The target was a PTS EIIA type-4 domain-containing protein from Erysipelotrichaceae.

Target sequence: MCRLLLLSHSELSKSFYQTMELIMGKPSPKISYLTLPYGQDMDMYQQMVEEQVLESEDEGILILTDLFGGSPFMISTRVYEKYCKKISIEIICGMNLSMVVEVASALKQNLSLDVMKQIALDSGHKGIIDFSELLSNTLPKRKENEK

Starting minibinder sequence: SIDIDEVENLDELIEVAEELLEELKEKGKPYYPLKSVIKFIKKFDDEDDLEIYKAIVRKFEEQL

Folding the sequences together gives this model.
């Protein structure tokens, strides 16, 4: 069972974790988060991310980040470069609640890290729905005899 | 202008990224994430990260 690490600016990752707990009950011990407060020392933050990555060893780790190019993502890429030959690491930006819930649920299935990454990508995209398009594409057209 | 794929070191990458940043600003495109990336690369200027940093900067070029 791979590890799941939620990274974000500020408290967002903690809020995702708490919301996941509200919806699904007690999270797996394989799921963790790190917040990024204002003024956080980046060398220390990198060490905190490294510790989580090292705990995954042979199981691998899926890292979900909030914003592409933000410090949580950029630090994750440095950790990836340092450890990718020894530890299986996947990083996804743009986490949303649909992604977090589906990946957390899928952890119970003991899937490979690559499959877990694909679940994250698929659920994240599928969880973004335009309501107007939903109505247009899924409702049958009204027949002429009803008008 | 240097093609990102031809960049051989971080100093060249920073130069290209700063040119891209100005181009995004001039075209009214979102530029703050790239500004943040440039600041990060300057602080964590490890050449071992060059290919990863190139891939990240290249992603912003797609916004043009």
């Amino acid at each position: 069972m791979c590890r799941l690490l939620l990274l974000s600016h500020s408290e967002l990752s903690k809020s995702f974790y708490q919301t996941m707990e509200l919806i699904m009950g007690k999270p797996s011990p394989k799921i963790s988060y790190l917040t990024l407060p204002y003024g956080q020392d980046m060398d220390m933050y990198q060490q905190m991310v490294e510790e989580q990555v090292l705990e995954s060893e042979d199981e691998g780790i899926l890292i979900l980040t909030d914003l592409f190019g933000g410090s949580p993502f950029m630090i994750s890429t440095r950790v990836y470069e340092k450890y990718c030959k020894k530890i299986s690491i996947e990083i996804i930006c743009g986490m949303n609640l649909s992604m977090v819930v589906e990946v957390a649920s899928a952890l119970k299935q003991n899937l490979s890290l690559d499959v877990m990454k694909q679940i994250a990508l698929d659920s994240g995209h599928k969880g973004i729905i335009d309501f107007s398009e939903l109505l247009s594409n899924t409702l049958p057209k009204r027949k002429e005899n009803e008008k | 202008s240097i093609d990102i794929d031809e960049v051989e070191n971080l100093d060249e990458l920073i130069e290209v990224a700063e040119e891209l940043l100005e181009e995004l600003k001039e075209k009214g495109k979102p530029y703050y994430p790239l500004k943040s990336v440039i600041k990060f690369i300057k602080k964590f200027d490890d050449e071992d990260d060059l290919e990863i940093y190139k891939a990240i900067v290249r992603k912003f070029e797609e916004q043009l």

All structures and changes in binding described here were predicted by a computational model, and none was measured.

## Mutant 1: E51R

In predicted binding, E51R tied with the starting design, the first reference. The binder's E51, in helix 3, had no steady contact with the target, whereas arginine formed a salt bridge with target E81. The charges were complementary, but exposed ion pairs compete with water and often yield little. The reference was unchanged.

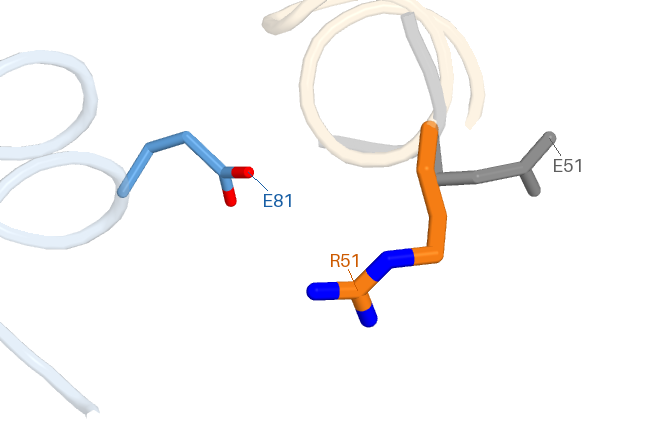
E51R beside target E81, with the old side chain in gray, the new one in orange and target residues in blue. The close-ups each come from a single predicted structure, whose polar contacts are dashed; only those that persist from model to model count as bonds in the text.

## Mutant 2: V37I/D49Y/E51R

The binder was altered by V37I/D49Y/E51R, and its modelled grip on the target tightened. In helix 2, I37 kept valine's contacts with target G69 and M74 while offering more nonpolar surface. At loop position 49, a salt bridge to target R78 gave way to a tyrosine lying against R78 and E81. R51 again paired with E81, and binder Y53 gained a hydrogen bond to R78.

Since E51R alone had tied, the gain probably required at least one of the other changes. All three were carried forward as the new reference.

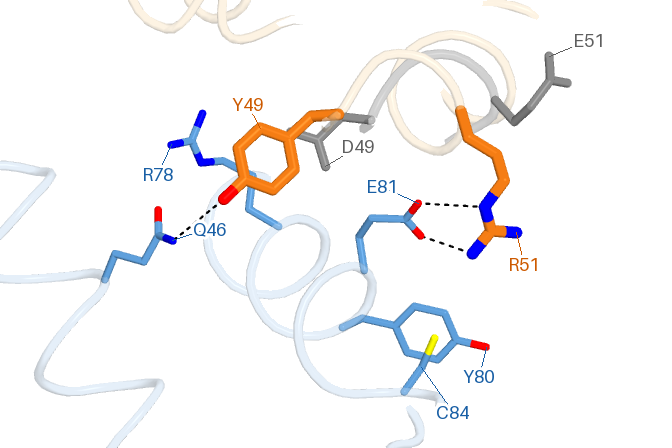
D49Y and E51R near target Q46, R78 and E81.

## Mutant 3: R51M

Following R51M, the binder was predicted to bind more weakly. Methionine, long but uncharged, lost the salt bridge to target E81 and found no other steady partner. Arginine thus appeared useful in this background, although it had brought no gain in the starting design. R51 was retained.

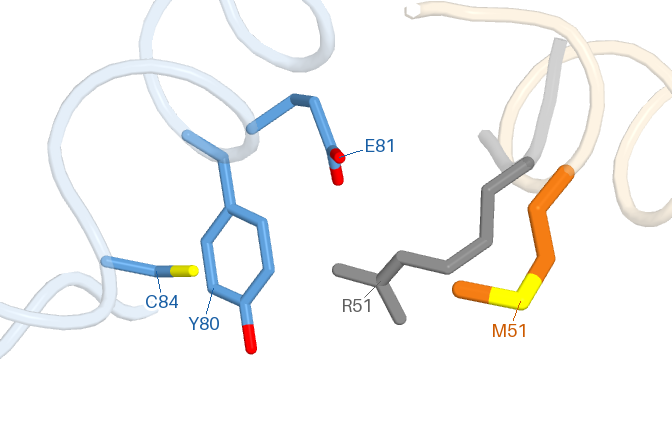
R51M near target Y80, E81 and C84.

## Mutant 4: F40I/I52R

For F40I/I52R, the computed result was a large loss of binding relative to the reference. The binder's F40, in helix 2, had rested against target M74, I75 and R78; the smaller isoleucine reached M42 and M74 instead. In helix 3, R52 formed a salt bridge with target E81 but gave up isoleucine's contacts with T77 and R78, and binder R51 lost its own bridge to E81.

One ion pair had replaced another while packing suffered, which may explain the loss. Neither change was kept.

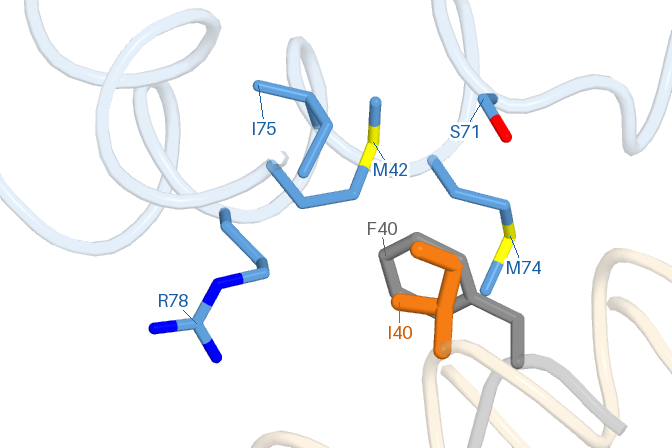
F40I among target M42, M74, I75 and R78.

## Mutant 5: Y31E/K59E

Benchmarked against the reference, Y31E/K59E ranked higher for predicted binding. Binder loop position 31 had no steady target contact before or after. In helix 3, E59 lay against target F68 as lysine had, and binder P33 also came into contact with F68. These small differences did not clearly explain the gain or assign it to either change. The mutant became the reference.

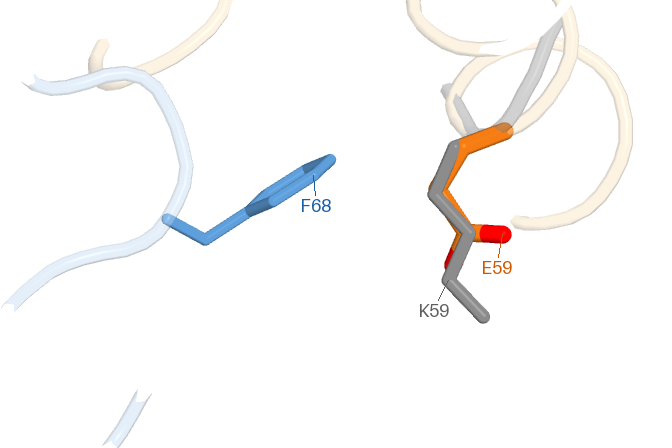
K59E beside target F68.

## Mutant 6: N9S/Y32I/I37V

N9S/Y32I/I37V was expected to bind less avidly than the reference. Binder position 9 made no steady target contact with either side chain. The loop residue Y32 had leaned on target L67, which isoleucine only grazed, while V37 still met G69 and M74 with one carbon fewer. Thinner coverage of the target's L67–G69 loop was a plausible cause, and the reference stood.

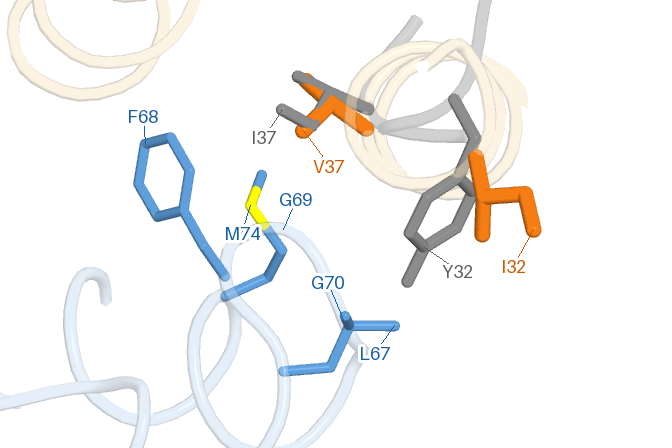
I37V and Y32I near target L67, F68, G69 and M74.

## Mutant 7: Y32I/F44R/D48E

Set against the reference, Y32I/F44R/D48E came off worse in predicted binding. The binder's I32 lost hold of target L67, and E48 lost aspartate's faint contact with E81. In the loop after helix 2, F44 had covered target M42. Arginine abandoned that contact and formed a salt bridge with target D43, but also placed its positive charge close to target R78.

Lost packing and repulsion may both have contributed. The changes were discarded.

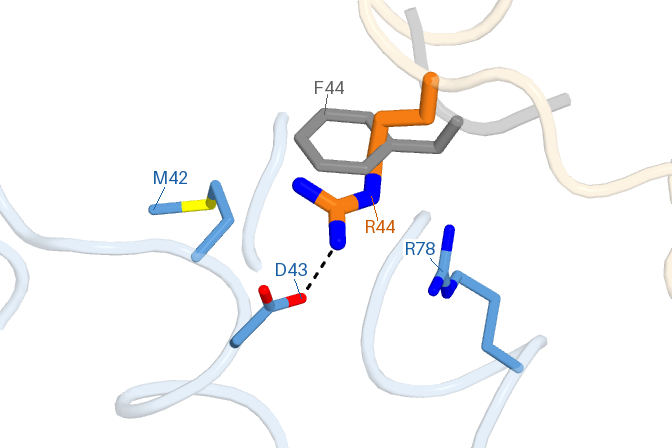
F44R near target M42, D43 and R78.

## Mutant 8: F44R/I52L

With F44R/I52L, the binder's modelled hold loosened greatly. R44 again traded target M42 for a salt bridge to D43. L52 kept target T77 but lost R78 and E81, suggesting that shape mattered, since leucine and isoleucine differ only in where they branch. The two effects could not be separated, and the reference remained.

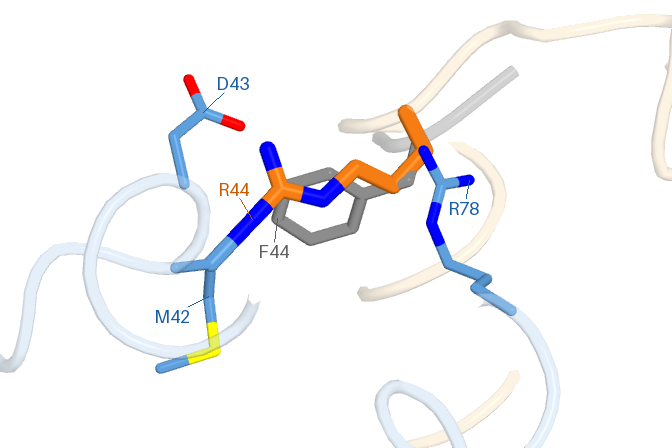
F44R beside target M42, D43 and R78.

## Mutant 9: I37K

After I37K, predicted binding was far weaker, and the model could not place the binder with confidence. I37 had sat against target G69 and M74, which offer no charged side chain to balance a lysine. The cost of burying a charge was a likely cause, though no reliable structure was available to show it. Isoleucine stayed.

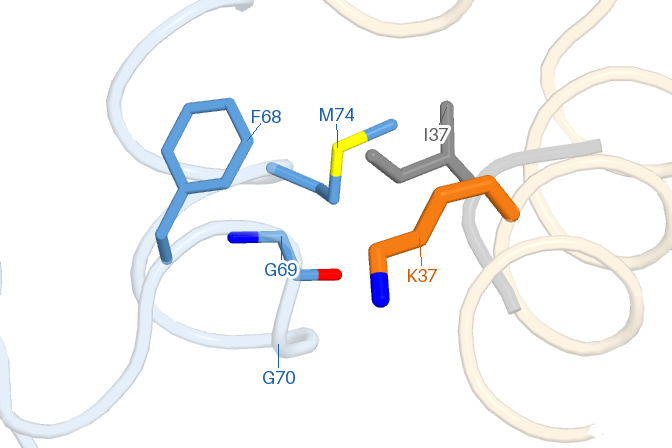
I37K near target F68, G69 and M74.

## Mutant 10: I52V

I52V gave a gain in computed binding over the reference. Valine kept the contacts with target T77 and E81 and let go of R78, while binder Y49 gained a hydrogen bond to target Q46. Unlike leucine, valine retains isoleucine's branch next to the backbone, and its smaller size may have let neighboring residues settle more favorably. This mutant became the reference.

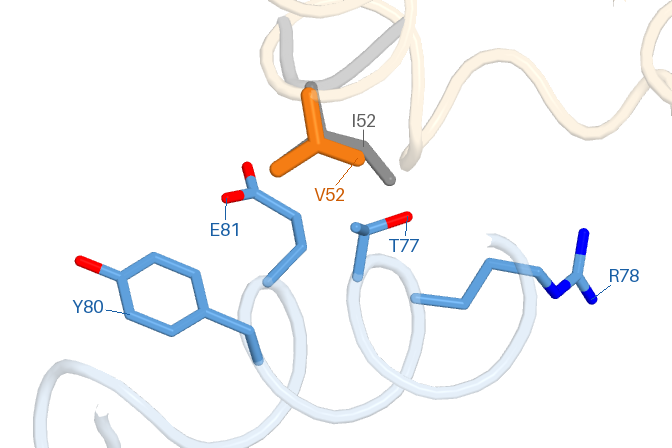
I52V near target T77, R78 and E81.

## Mutant 11: D48N/I56L

D48N/I56L ranked far below the reference for predicted binding. Binder position 48 only brushed target E81 with either residue. In helix 3, I56 had spanned target F68, F73, M74 and T77, but leucine reached only F73 and M74. A poorer fit to this largely nonpolar patch seemed the likelier cause, although the lost charge at 48 could also have mattered. Neither change was adopted.

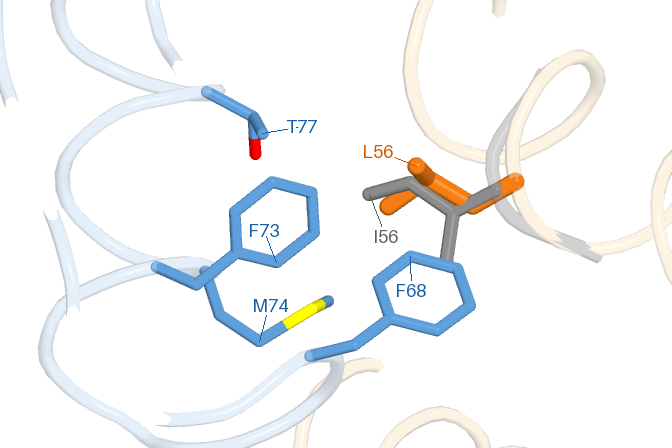
I56L among target F68, F73, M74 and T77.

## Mutant 12: Y32T/F40L/E59P

Y32T/F40L/E59P was predicted to bind far less avidly than the reference. The binder's T32 lost target L67, L40 kept only M74, and P59 lost F68. Proline, which lacks a backbone amide hydrogen, may also have disturbed helix 3. Binder F44 picked up target I75 and R78, evidently without making up for the losses, and the mutant was set aside.

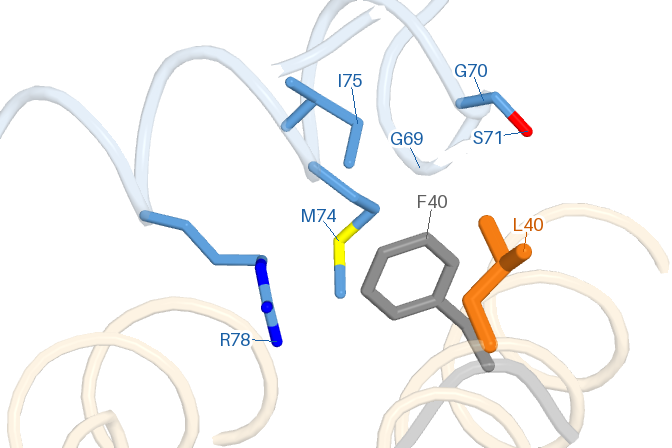
F40L near target M74, I75 and R78.

## Mutant 13: Y49T

Between Y49T and the reference, predicted binding favored the reference. Threonine still touched target R78 but lost the contact with E81 and the hydrogen bond to Q46. Although it also carries a hydroxyl, it presumably lacked tyrosine's reach and broad face. A new salt bridge from binder D46 to R78 did not compensate, so Y49 was kept.

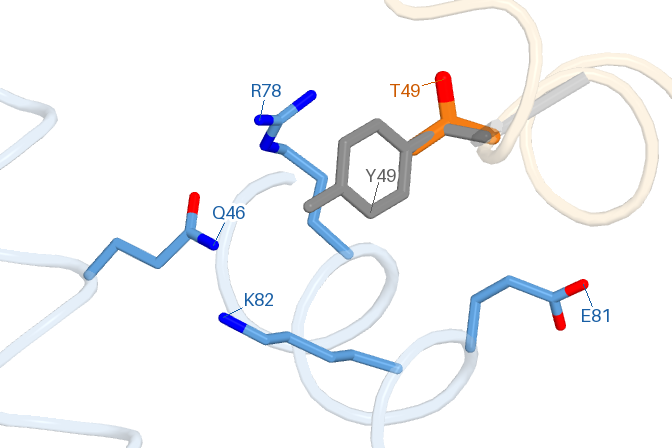
Y49T near target Q46, R78 and E81.

## Mutant 14: D48E/V52K/I56V

Introducing D48E/V52K/I56V greatly loosened the binder's computed grip. E48 had no steady target contact. K52 left target T77 and formed a salt bridge with E81, while binder R51 lost its own, as had happened with arginine at 52. V56 kept target F68 and M74 but fell short of F73 and T77.

Competition for E81 and reduced packing were both plausible causes. The reference was unchanged.

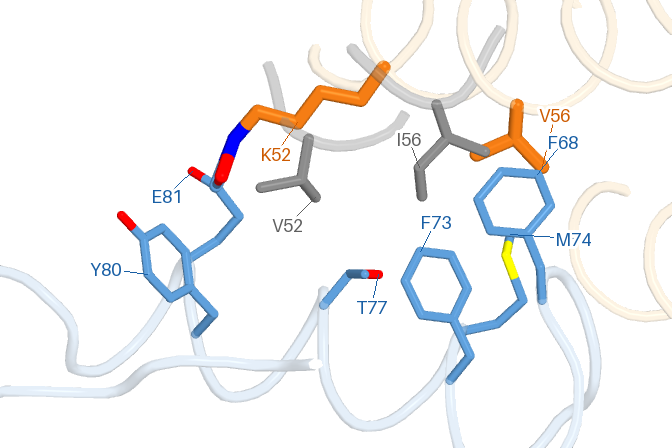
I56V and V52K near target F68, F73, M74, T77 and E81.

## Mutant 15: Y32F/P33V/F60I

Following Y32F/P33V/F60I, the binder was expected to bind more weakly. F32, lacking tyrosine's hydroxyl, only skimmed target L67. The binder's V33 in helix 2 and I60 in helix 3 both still met target F68, though the aromatic pairing offered by F60 was gone. With so much contact preserved, the cause remained uncertain. None of the changes was kept.

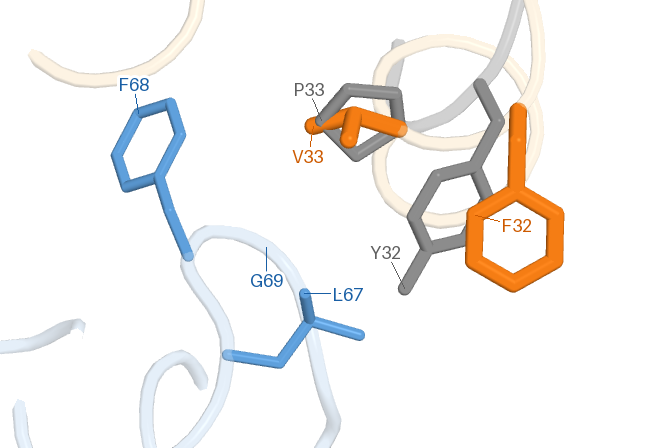
P33V and Y32F beside target L67, F68 and G69.

## Mutant 16: F40E

F40E produced a large loss of predicted binding relative to the reference. Glutamate hydrogen-bonded to target S71, formed a salt bridge with R78 and still touched M74, but it lost I75. The polar gains apparently could not pay for removing an aromatic ring and drawing a carboxylate out of water. This agreed with the losses in mutants carrying isoleucine or leucine here, and F40 stayed.

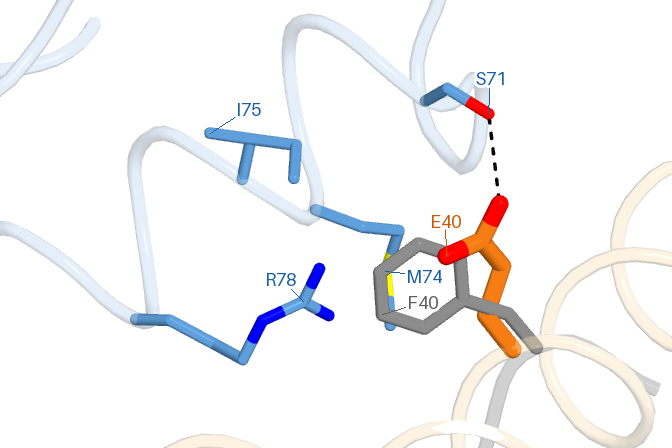
F40E among target S71, M74, I75 and R78.

## Mutant 17: I37F

Compared with the reference, I37F ranked far lower for modelled binding. Phenylalanine kept target M74 but lost G69. Glycine allows a neighbor to approach the backbone closely, and the rigid ring was probably too bulky to do so. Nonpolar character alone was not enough, and I37 was retained.

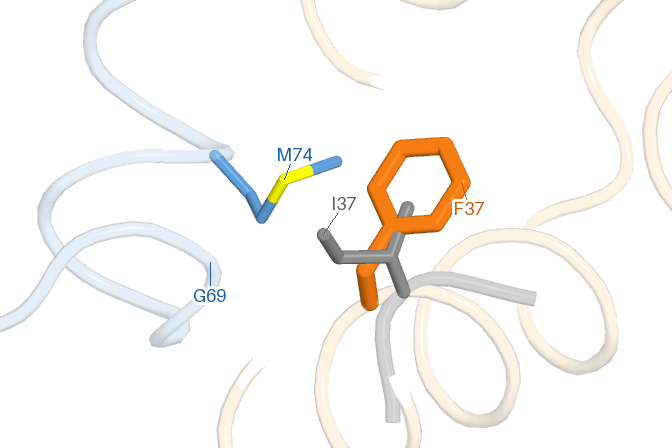
I37F beside target G69 and M74.

## Mutant 18: I37V/F44N/F60L

I37V/F44N/F60L was predicted to bind less avidly than the reference. V37 kept target G69 and M74, and L60 kept F68, although binder I56 lost F68. N44 hydrogen-bonded to target R78, as the F44 backbone had, but no longer covered M42. Each change reduced nonpolar surface, so the loss may have been shared. The reference stood.

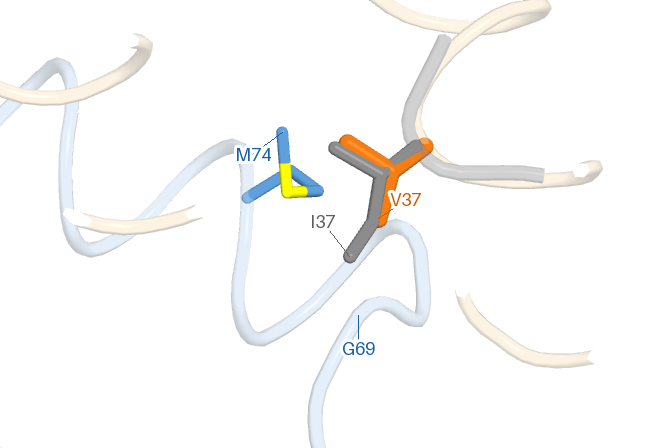
I37V beside target G69 and M74.

## The final design

The best design was mutant 10, which carried Y31E/V37I/D49Y/E51R/I52V/K59E. It ranked far above the starting design for predicted binding, with a confidently modelled interface.

Final sequence: SIDIDEVENLDELIEVAEELLEELKEKGKPEYPLKSIIKFIKKFDDEDYLRVYKAIVREFEEQL

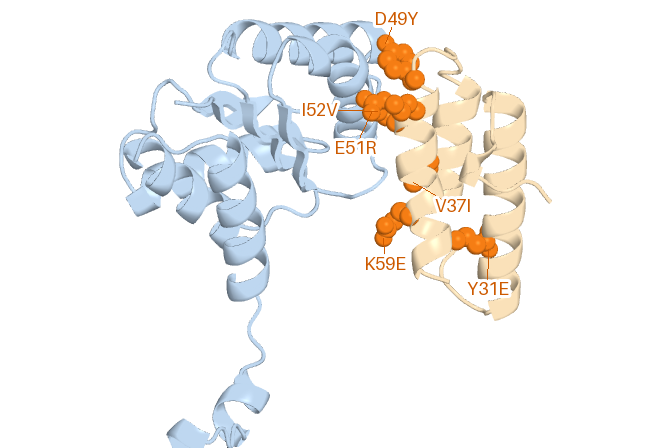
The final complex, with the target in pale blue, the binder in pale orange and side chains that differ from the start as orange spheres.

The predictions favored a closely fitted nonpolar core around target M74. That meant isoleucine at binder position 37 against G69, phenylalanine at 40 against I75 and R78, and isoleucine at 56 across F68, F73 and T77, with Y53 touching M74 and hydrogen-bonding to R78. A small branched residue, valine, best suited position 52.

At the edges, the favored design had aromatic residues at 32, 44 and 60 against target L67, M42 and F68, though these were tested only in combination. P33 and E59 also flanked F68. Tyrosine at 49 reached target Q46, R78 and E81, and arginine at 51 supplied the salt bridge to E81.

The predictions argued against charge at 37 or 40 and a bulky ring at 37. Less directly, they disfavored positive residues at 44 or 52, leucine or valine at 56, and proline at 59. New salt bridges made at the expense of core packing consistently accompanied weaker predicted binding.